A lysine on a helix of the target, an FeS cluster biogenesis domain-containing protein from Chlamydiota, lay among aromatic rings and an aspartate supplied by the starting antibody Fv. All structures and outcomes here were computed by a structure prediction model, not measured, and real binding may differ.

Target sequence: MSITARAAKKYLDILQEDGKPGWGIRFEERMAGCSGFEYVLDFSEKAEENDEVFVSNGIEIHVEKNMVPRLLGSEIDYVDGLQGAGFKISNPNVRSSCGCGSSHNY

Starting antibody: VH: QVQLVQSGAEVKKPGASVKVSCKASGYTSTTDHMVWVRQAPGQGLEWMGDLFYKNGNTFYSENFKGRVTMTRDTSTSTVYMELSSLRSEDTAVYYCARIGGTNLGDVHWGQGTLVTVSS VL: DIQMTQSPSSLSASVGDRVTITCQASQDIEFALSWYQQKPGKAPKLLIYYADHLGDGVPSRFSGSGSGQDYTLTISSLQPEDFATYYCLQSVERPHTFGQGTKLEIK

The two are predicted to dock like this:
């Protein structure tokens, strides 16, 4: 599990704005209503007992142990383009997901 | 409260090897990165490589390829940098640093170790 | 390798002055830029990481800014203890590379 330098910078800025210094990021996969899957990024104050913890670019990434086999090798990036800005996840273990967005609000 | 204490100054001849130790005291995390940096007299800073403390994985600068080895001993909280085939241009102060894996603003440096290479 | 070029190489300033030092990377370094202060005979000290975040215990008169290839360290009101050499460092990719340094002398 990794996060790019620019995504880590963006996340640290968000944590500072929201008053959550030192929080990690929760990375998980949930079923979307379209029978596909979507990635979810959420604030995570501390790792839970059933989490595996990864550290990348100063960010602690929390993933439930049962999800690790599907999510291993994923990279969290941040893109800021003409069509909008947001976090983007790439996962080498996954075929194309349905069109139910890979970006997520916090 | 982290202190990094390095081994003492060394004088070596060309072709020899040197091994510098860097011992941590106080609270440390296994997710920290250990970095080695050198500074020749009157010169700037040069990154030599780093070591991830949790698993011992290392990355070395190409400028030192084949001559530098970094290791750790978790039982003593010590990291080592060994530089072989010493040349006179290796005369420098060698620093270790510990960078917090989850707080990049938490950086601690050792006091430096002068290595002098002369015939 | 990414080359880091600092400007100026040296400067003199008076206590209370606003001082700026710049660092230019040969390619985009994605905010992975740190500033270090080094006094003679001492190890470097972290001032700024990720372009604009203060290191632990660093006085607020130090600030950083920039993006892409161009970054700036600012000292808003120079103090006598700020006499030092300043280095930038990119850590977006290995090998990590320092700028050549900027020597700040107090008038």
């Amino acid at each position: 599990m990794s996060i790019t330098a620019r995504a880590a910078k963006k996340y640290l800025d968000i944590l500072q704005e929201d008053g959550k210094p030192g929080w990690g990021i929760r990375f998980e996969e949930r079923m979307a209503g379209c029978s596909g899957f979507e990635y979810v990024l959420d604030f995570s104050e501390k790792a839970e007992e059933n989490d595996e913890v990864f550290v990348s670019n100063g960010i602690e990434i929390h993933v439930e142990k049962n999800m690790v086999p599907r999510l291993l090798g994923s990279e969290i990036d941040y893109v800021d383009g003409l069509q909008g800005a947001g976090f983007k996840i790439s996962n080498p273990n996954v075929r194309s997901s349905c069109g139910c967005g890979s970006s997520h609000n916090y | 409260q982290v202190q990094l204490v390095q081994s003492g100054a060394e004088v070596k001849k060309p072709g020899a090897s040197v091994k510098v130790s860097c011992k941590a005291s106080g609270y440390t995390s296994t997710t920290d990165h250990m970095v080695w940096v050198r500074q020749a007299p009157g010169q700037g800073l040069e990154w030599m490589g780093d070591l991830f403390y949790k698993n011992g994985n290392t990355f070395y600068s190409e400028n030192f390829k084949g001559r530098v080895t970094m290791t750790r001993d978790t039982s003593t909280s010590t990291v080592y940098m060994e530089l072989s085939s010493l040349r006179s241009e290796d005369t420098a102060v060698y620093y270790c640093a510990r960078i917090g894996g989850t707080n990049l603003g938490d950086v601690h440096w050792g006091q430096g170790t002068l290595v002098t290479v002369s015939s | 390798d990414i080359q880091m070029t600092q400007s100026p190489s040296s400067l003199s300033a008076s206590v209370g002055d606003r001082v700026t030092i710049t660092c230019q990377a040969s390619q985009d370094i994605e905010f992975a830029l740190s500033w270090y202060q080094q006094k003679p005979g001492k190890a470097p000290k972290l001032l700024i990481y990720y372009a604009d975040h203060l290191g632990d215990g660093v006085p607020s008169r130090f600030s950083g800014s920039g993006s892409g290839q161009d970054y700036t360290l600012t000292i808003s009101s120079l103090q006598p203890e700020d006499f030092a050499t300043y280095y930038c460092l990119q850590s977006v990719e290995r090998p990590h590379t320092f700028g050549q340094g900027t020597k700040l002398e107090i008038k």

Numbering was sequential along each chain, not by an antibody scheme. The light chain met the target helix at Ala5, Arg6, Ala8, Lys9, Leu12 and Asp13, and reached the loop residue Asn57. The heavy chain rested on the target's strand residues Val55 and Glu60 and on Gly58 in the loop between them. Each candidate was made from, and compared with, the best design so far, termed the incumbent.

Swapping light-chain glutamate 30 to valine, in CDR-L1, was strongly disfavored by the calculation. The glutamate had lain against target Arg6 and formed a salt bridge with it, whereas the valine candidate could not be placed reliably on the target. A short, neutral side chain cannot pair with arginine, which probably accounted for the loss.

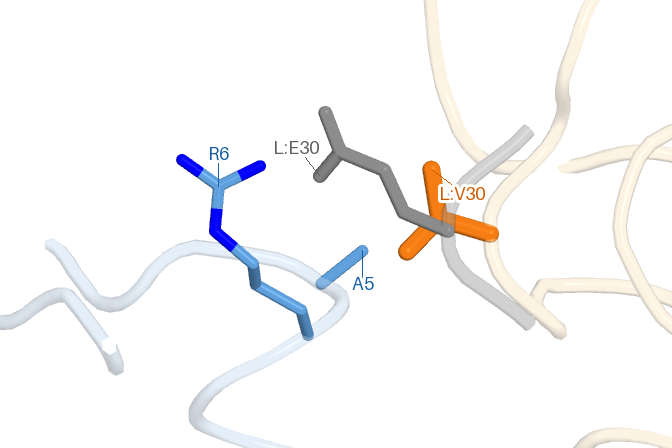
Light-chain glutamate 30 to valine is shown near target Ala5 and Arg6, with the old side chain gray, the new one orange and target residues blue. Each close-up shows one of several predicted models, with close polar atoms joined by dashes; the description keeps to bonds found in a majority of the models.

Heavy-chain threonine 31 to asparagine, in CDR-H1, was predicted to improve binding, and this candidate became the incumbent. Both of these small polar side chains rested against target Val55, so the contacts did not explain the gain.

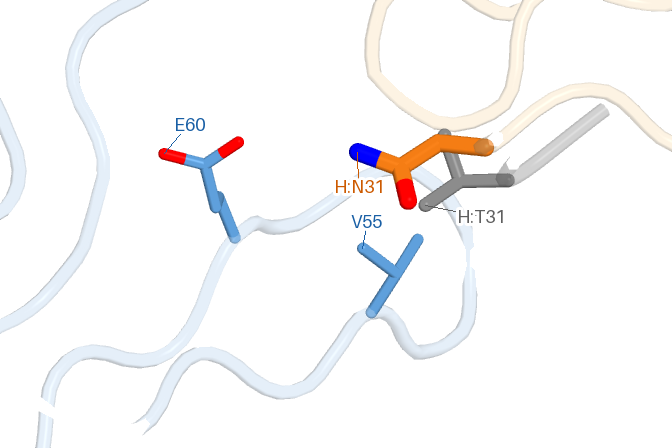
Heavy-chain threonine 31 to asparagine is shown with target Val55 and Glu60.

Predicted affinity was much lower after the swap of light-chain aspartate 52 to leucine, in CDR-L2. The aspartate had formed a salt bridge with target Lys9 while lying near the similarly charged target Asp13. Leucine removed both the attraction and the possible repulsion, and no dependable complex emerged, suggesting that the attraction mattered more.

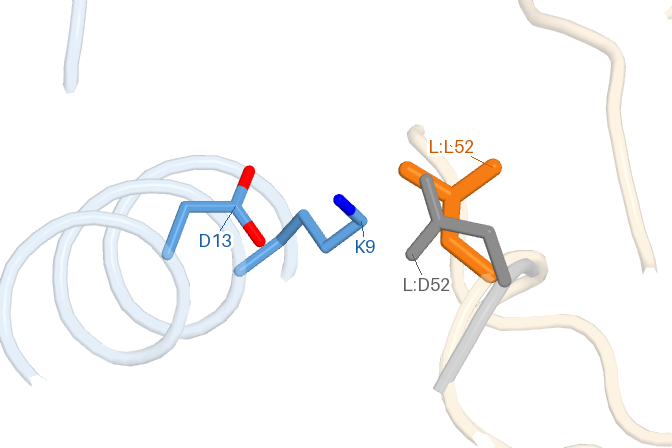
Light-chain aspartate 52 to leucine is overlaid on the earlier design's pose, beside target Lys9 and Asp13.

The candidate carrying heavy-chain threonine 102 to methionine, in CDR-H3, was far inferior by the score. Threonine had fitted against target Val55 and Glu60, but with methionine the antibody's placement became uncertain. The longer side chain may have lacked room against these strand residues.

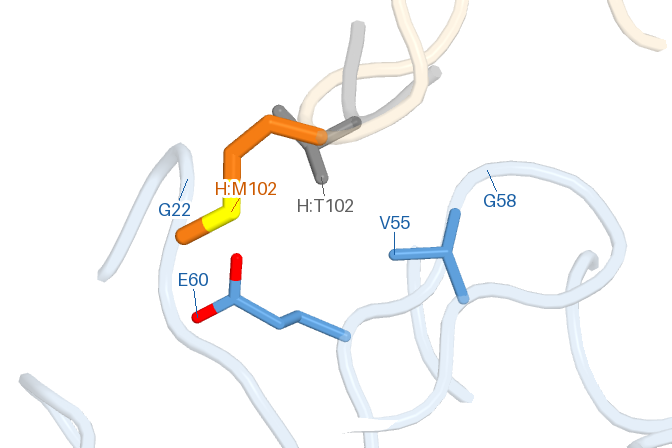
Heavy-chain threonine 102 to methionine is overlaid on the earlier design's pose, with target Gly22, Val55, Gly58 and Glu60.

Changing light-chain glutamate 30 to lysine was predicted to impair binding severely. The swap put a positive charge where the acid had paired with target Arg6, and the model settled on no trustworthy arrangement. Repulsion may have contributed, although the valine result suggested that losing the acid was damaging enough.

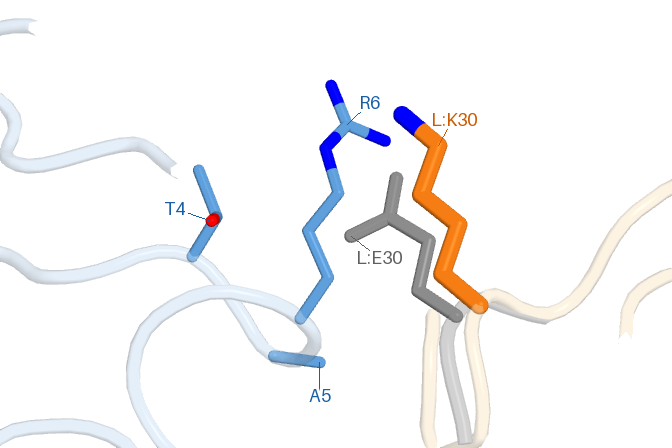
Light-chain glutamate 30 to lysine is superimposed on the earlier design's pose, near target Thr4, Ala5 and Arg6.

The calculation heavily disfavored light-chain alanine 32 to glycine, in CDR-L1. The alanine had only grazed target Ala5, yet the glycine candidate had no well-defined position on the target. So faint a contact did not readily explain the result; glycine may instead have loosened the loop that presented light-chain Glu30 and Phe31.

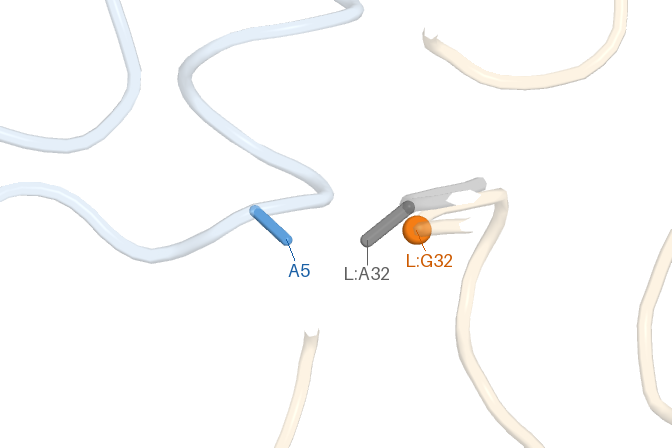
Light-chain alanine 32 to glycine is shown beside target Ala5.

With light-chain histidine 53 to tyrosine, in CDR-L2, predicted affinity was much higher, and the swap joined heavy-chain Asn31 in the incumbent. Histidine had lain against target Lys9 and Leu12 and hydrogen-bonded to Asp13. Tyrosine kept these interactions and added hydrogen bonds to the target backbone at Leu12 and Asp13, while light-chain Glu30 gained contact with target Ala5. The longer, hydroxyl-tipped side chain appeared to reach polar groups beyond the range of histidine while still covering the helix.

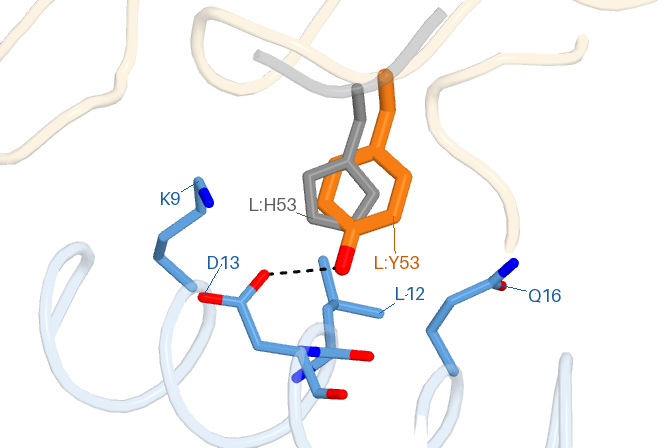
Light-chain histidine 53 to tyrosine is shown with target Lys9, Leu12, Asp13 and Gln16.

Heavy-chain aspartate 32 to tyrosine, in CDR-H1, was far inferior to the new incumbent by the score. Neither side chain touched the target consistently, but contacts changed elsewhere. Heavy-chain Asn31 moved from target Val55 to target Val53, and heavy-chain His33 took up contact with Val55 as heavy-chain Thr102 lost it. Light-chain Asp52 also no longer lay near target Asp13. The harm was probably indirect, with the bulky ring disturbing how the heavy-chain loops sat on the strand.

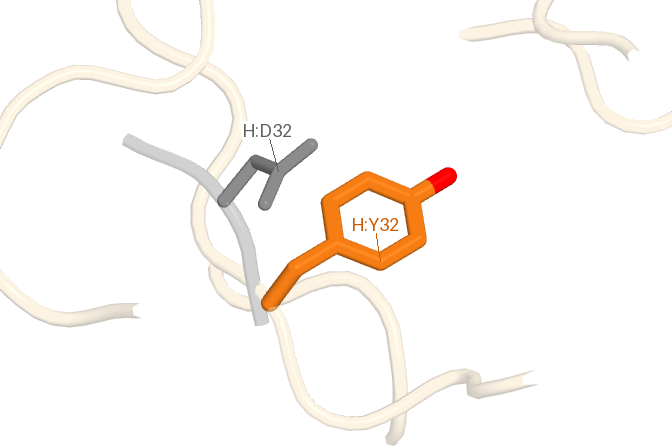
Heavy-chain aspartate 32 to tyrosine is shown with no target residue close enough to be drawn.

A swap of light-chain tyrosine 53 to aspartate was predicted to impair binding greatly. The ring had covered target Lys9 and Leu12 and supported hydrogen bonds to Leu12 and Asp13; without it, the complex could not be modelled with confidence. Aspartate was presumably too short to take over that role, and its charge may have been unwelcome near target Asp13.

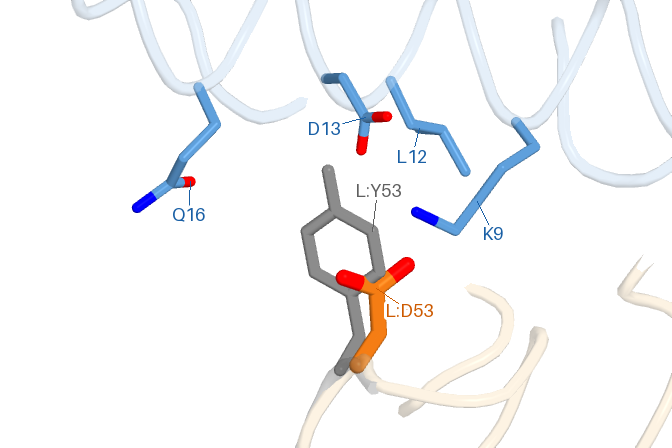
Light-chain tyrosine 53 to aspartate is overlaid on the earlier design's pose, with target Lys9, Leu12, Asp13 and Gln16.

Light-chain glutamate 30 to arginine gave a much lower predicted affinity. In the incumbent, the glutamate touched target Ala5 as well as pairing with Arg6, whereas the candidate's orientation was unresolved. Like lysine, arginine offered length and polarity but the same charge as its would-be partner.

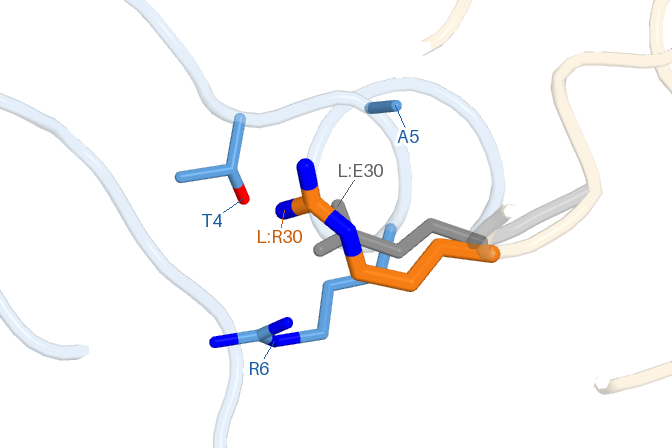
Light-chain glutamate 30 to arginine is superimposed on the earlier design's pose, near target Thr4, Ala5 and Arg6.

The candidate with light-chain glutamate 30 to isoleucine was sharply disfavored by the calculation. Isoleucine might in principle have covered target Ala5 and the aliphatic part of Arg6, but no reliable binding geometry was found. Hydrophobic and basic replacements had thus fared alike, pointing to the salt bridge as the feature they lacked.

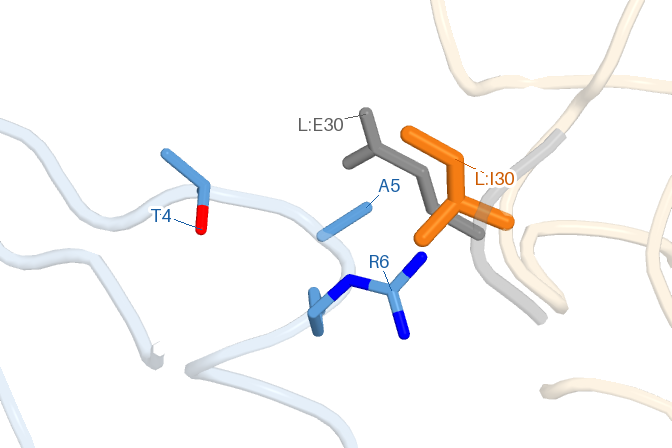
Light-chain glutamate 30 to isoleucine is shown with target Thr4, Ala5 and Arg6.

Light-chain tyrosine 50 to phenylalanine, in CDR-L2, was superior by the score and was carried into the incumbent. Both rings lay against target Ala5, Ala8, Lys9 and Leu12, but the tyrosine's hydrogen bond to the backbone of target Asn57 was lost. The value of this position therefore seemed to lie in covering a largely nonpolar patch of helix. Burying a hydroxyl means stripping it of water, a cost that this hydrogen bond may not have repaid.

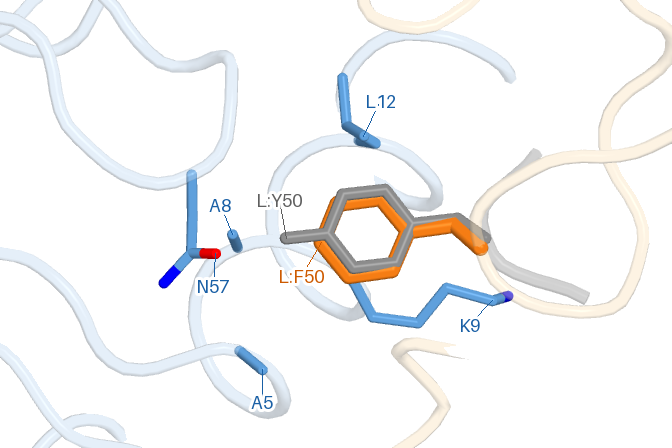
Light-chain tyrosine 50 to phenylalanine is shown with target Ala5, Ala8, Lys9, Leu12 and Asn57.

Predicted affinity was far lower for light-chain tyrosine 53 to serine. Serine merely brushed target Lys9 and kept neither the packing against Leu12 nor the hydrogen bonds to Leu12 and Asp13. Light-chain Glu30 also lost contact with target Ala5, and a new hydrogen bond from heavy-chain Asn31 to target Glu60 did not compensate. A hydroxyl was apparently of little use without a ring to carry it to the helix.

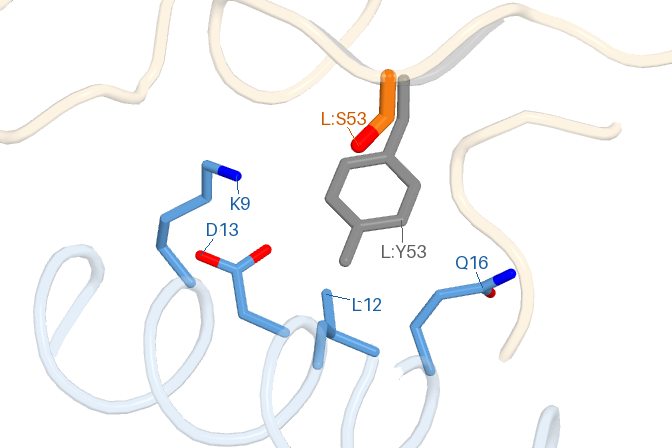
Light-chain tyrosine 53 to serine is shown near target Lys9, Leu12, Asp13 and Gln16.

Reverting heavy-chain asparagine 31 to threonine left the score essentially unchanged, and the incumbent kept its asparagine. Either residue again touched target Val55. The earlier advantage of asparagine may therefore have depended on the rest of the interface, which had since acquired light-chain Phe50 and Tyr53.

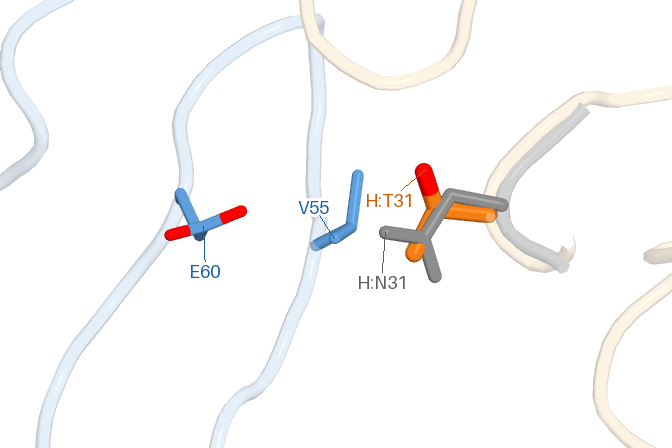
Heavy-chain asparagine 31 to threonine is shown with target Val55 and Glu60.

Swapping light-chain aspartate 52 to methionine was predicted to impair binding severely. Methionine lay against target Lys9 but could not form the salt bridge, and the antibody shifted on the target. Light-chain Tyr53 lost its contact with target Lys9 and its hydrogen bond to the Leu12 backbone, while light-chain Glu30 parted from target Ala5. Together with the leucine result, this suggested that the charge pair helped to align the light chain along the helix.

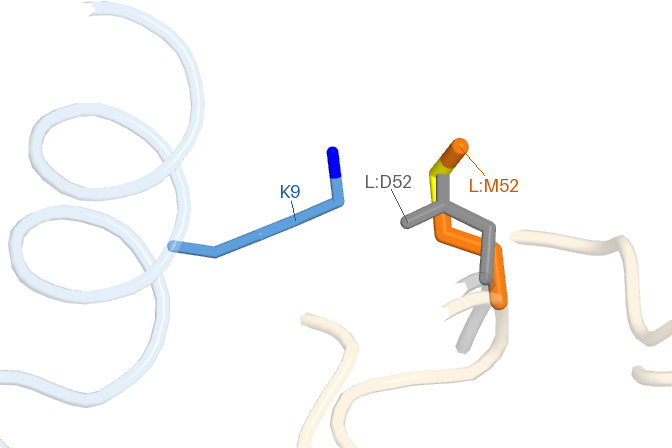
Light-chain aspartate 52 to methionine is shown beside target Lys9.

Light-chain phenylalanine 31 to threonine, in CDR-L1, was inferior by the score. The ring had rested on target Lys9, which threonine scarcely reached. Light-chain Glu30 lost contact with target Ala5, light-chain Tyr53 lost its hydrogen bond to the target Leu12 backbone, and light-chain Asp52 was no longer close to target Asp13. Heavy-chain Phe52 gained contact with target Val55, without offsetting the loss. A broad ring probably covered the lysine's hydrocarbon stem better than a small polar side chain could.

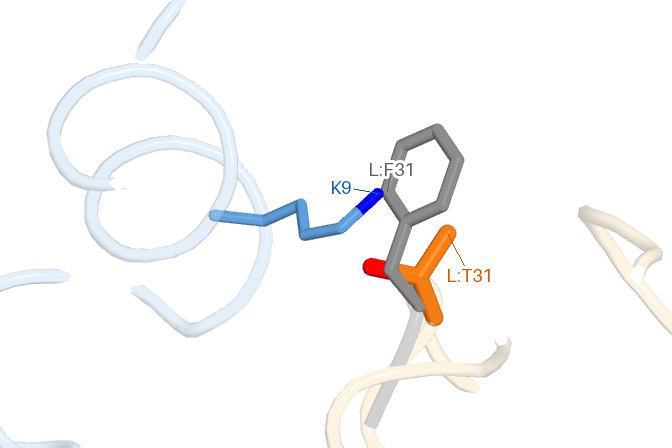
Light-chain phenylalanine 31 to threonine is shown beside target Lys9.

The best design combined heavy-chain threonine 31 to asparagine, light-chain histidine 53 to tyrosine and light-chain tyrosine 50 to phenylalanine. It was far superior to the starting antibody by the score, and its interface was predicted with confidence.

Final antibody: VH: QVQLVQSGAEVKKPGASVKVSCKASGYTSTNDHMVWVRQAPGQGLEWMGDLFYKNGNTFYSENFKGRVTMTRDTSTSTVYMELSSLRSEDTAVYYCARIGGTNLGDVHWGQGTLVTVSS VL: DIQMTQSPSSLSASVGDRVTITCQASQDIEFALSWYQQKPGKAPKLLIYFADYLGDGVPSRFSGSGSGQDYTLTISSLQPEDFATYYCLQSVERPHTFGQGTKLEIK

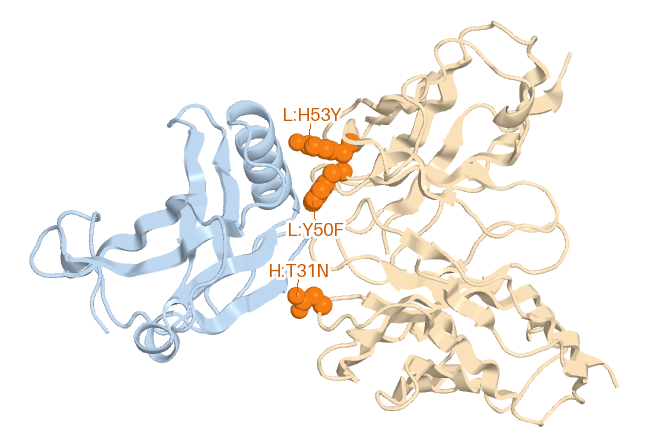
The whole final complex is shown with the target pale blue, the antibody pale orange and the side chains that differ from the start as orange spheres.

Overall, the predictions favored a binder that met the target helix with acids and aromatic rings. The acids were light-chain Glu30, paired with target Arg6, and light-chain Asp52, paired with target Lys9 despite the nearby Asp13. The rings were light-chain Phe31 against target Lys9, light-chain Phe50 across target Ala5, Ala8, Lys9 and Leu12, and light-chain Tyr53, which combined packing with hydrogen bonds to target Leu12 and Asp13. Near target Val55, the calculation preferred compact threonine to methionine at heavy-chain position 102 and ultimately accepted either asparagine or threonine at heavy-chain position 31; heavy-chain Leu104 covered target Gly58 but was never varied. The predictions argued against replacing either acid with a hydrophobic residue, placing a positive charge opposite target Arg6, or trading the rings at light-chain positions 31 and 53 for small polar side chains. They also disfavored glycine at light-chain position 32 and tyrosine at heavy-chain position 32, where direct contact was minimal but loop shape may have been at stake.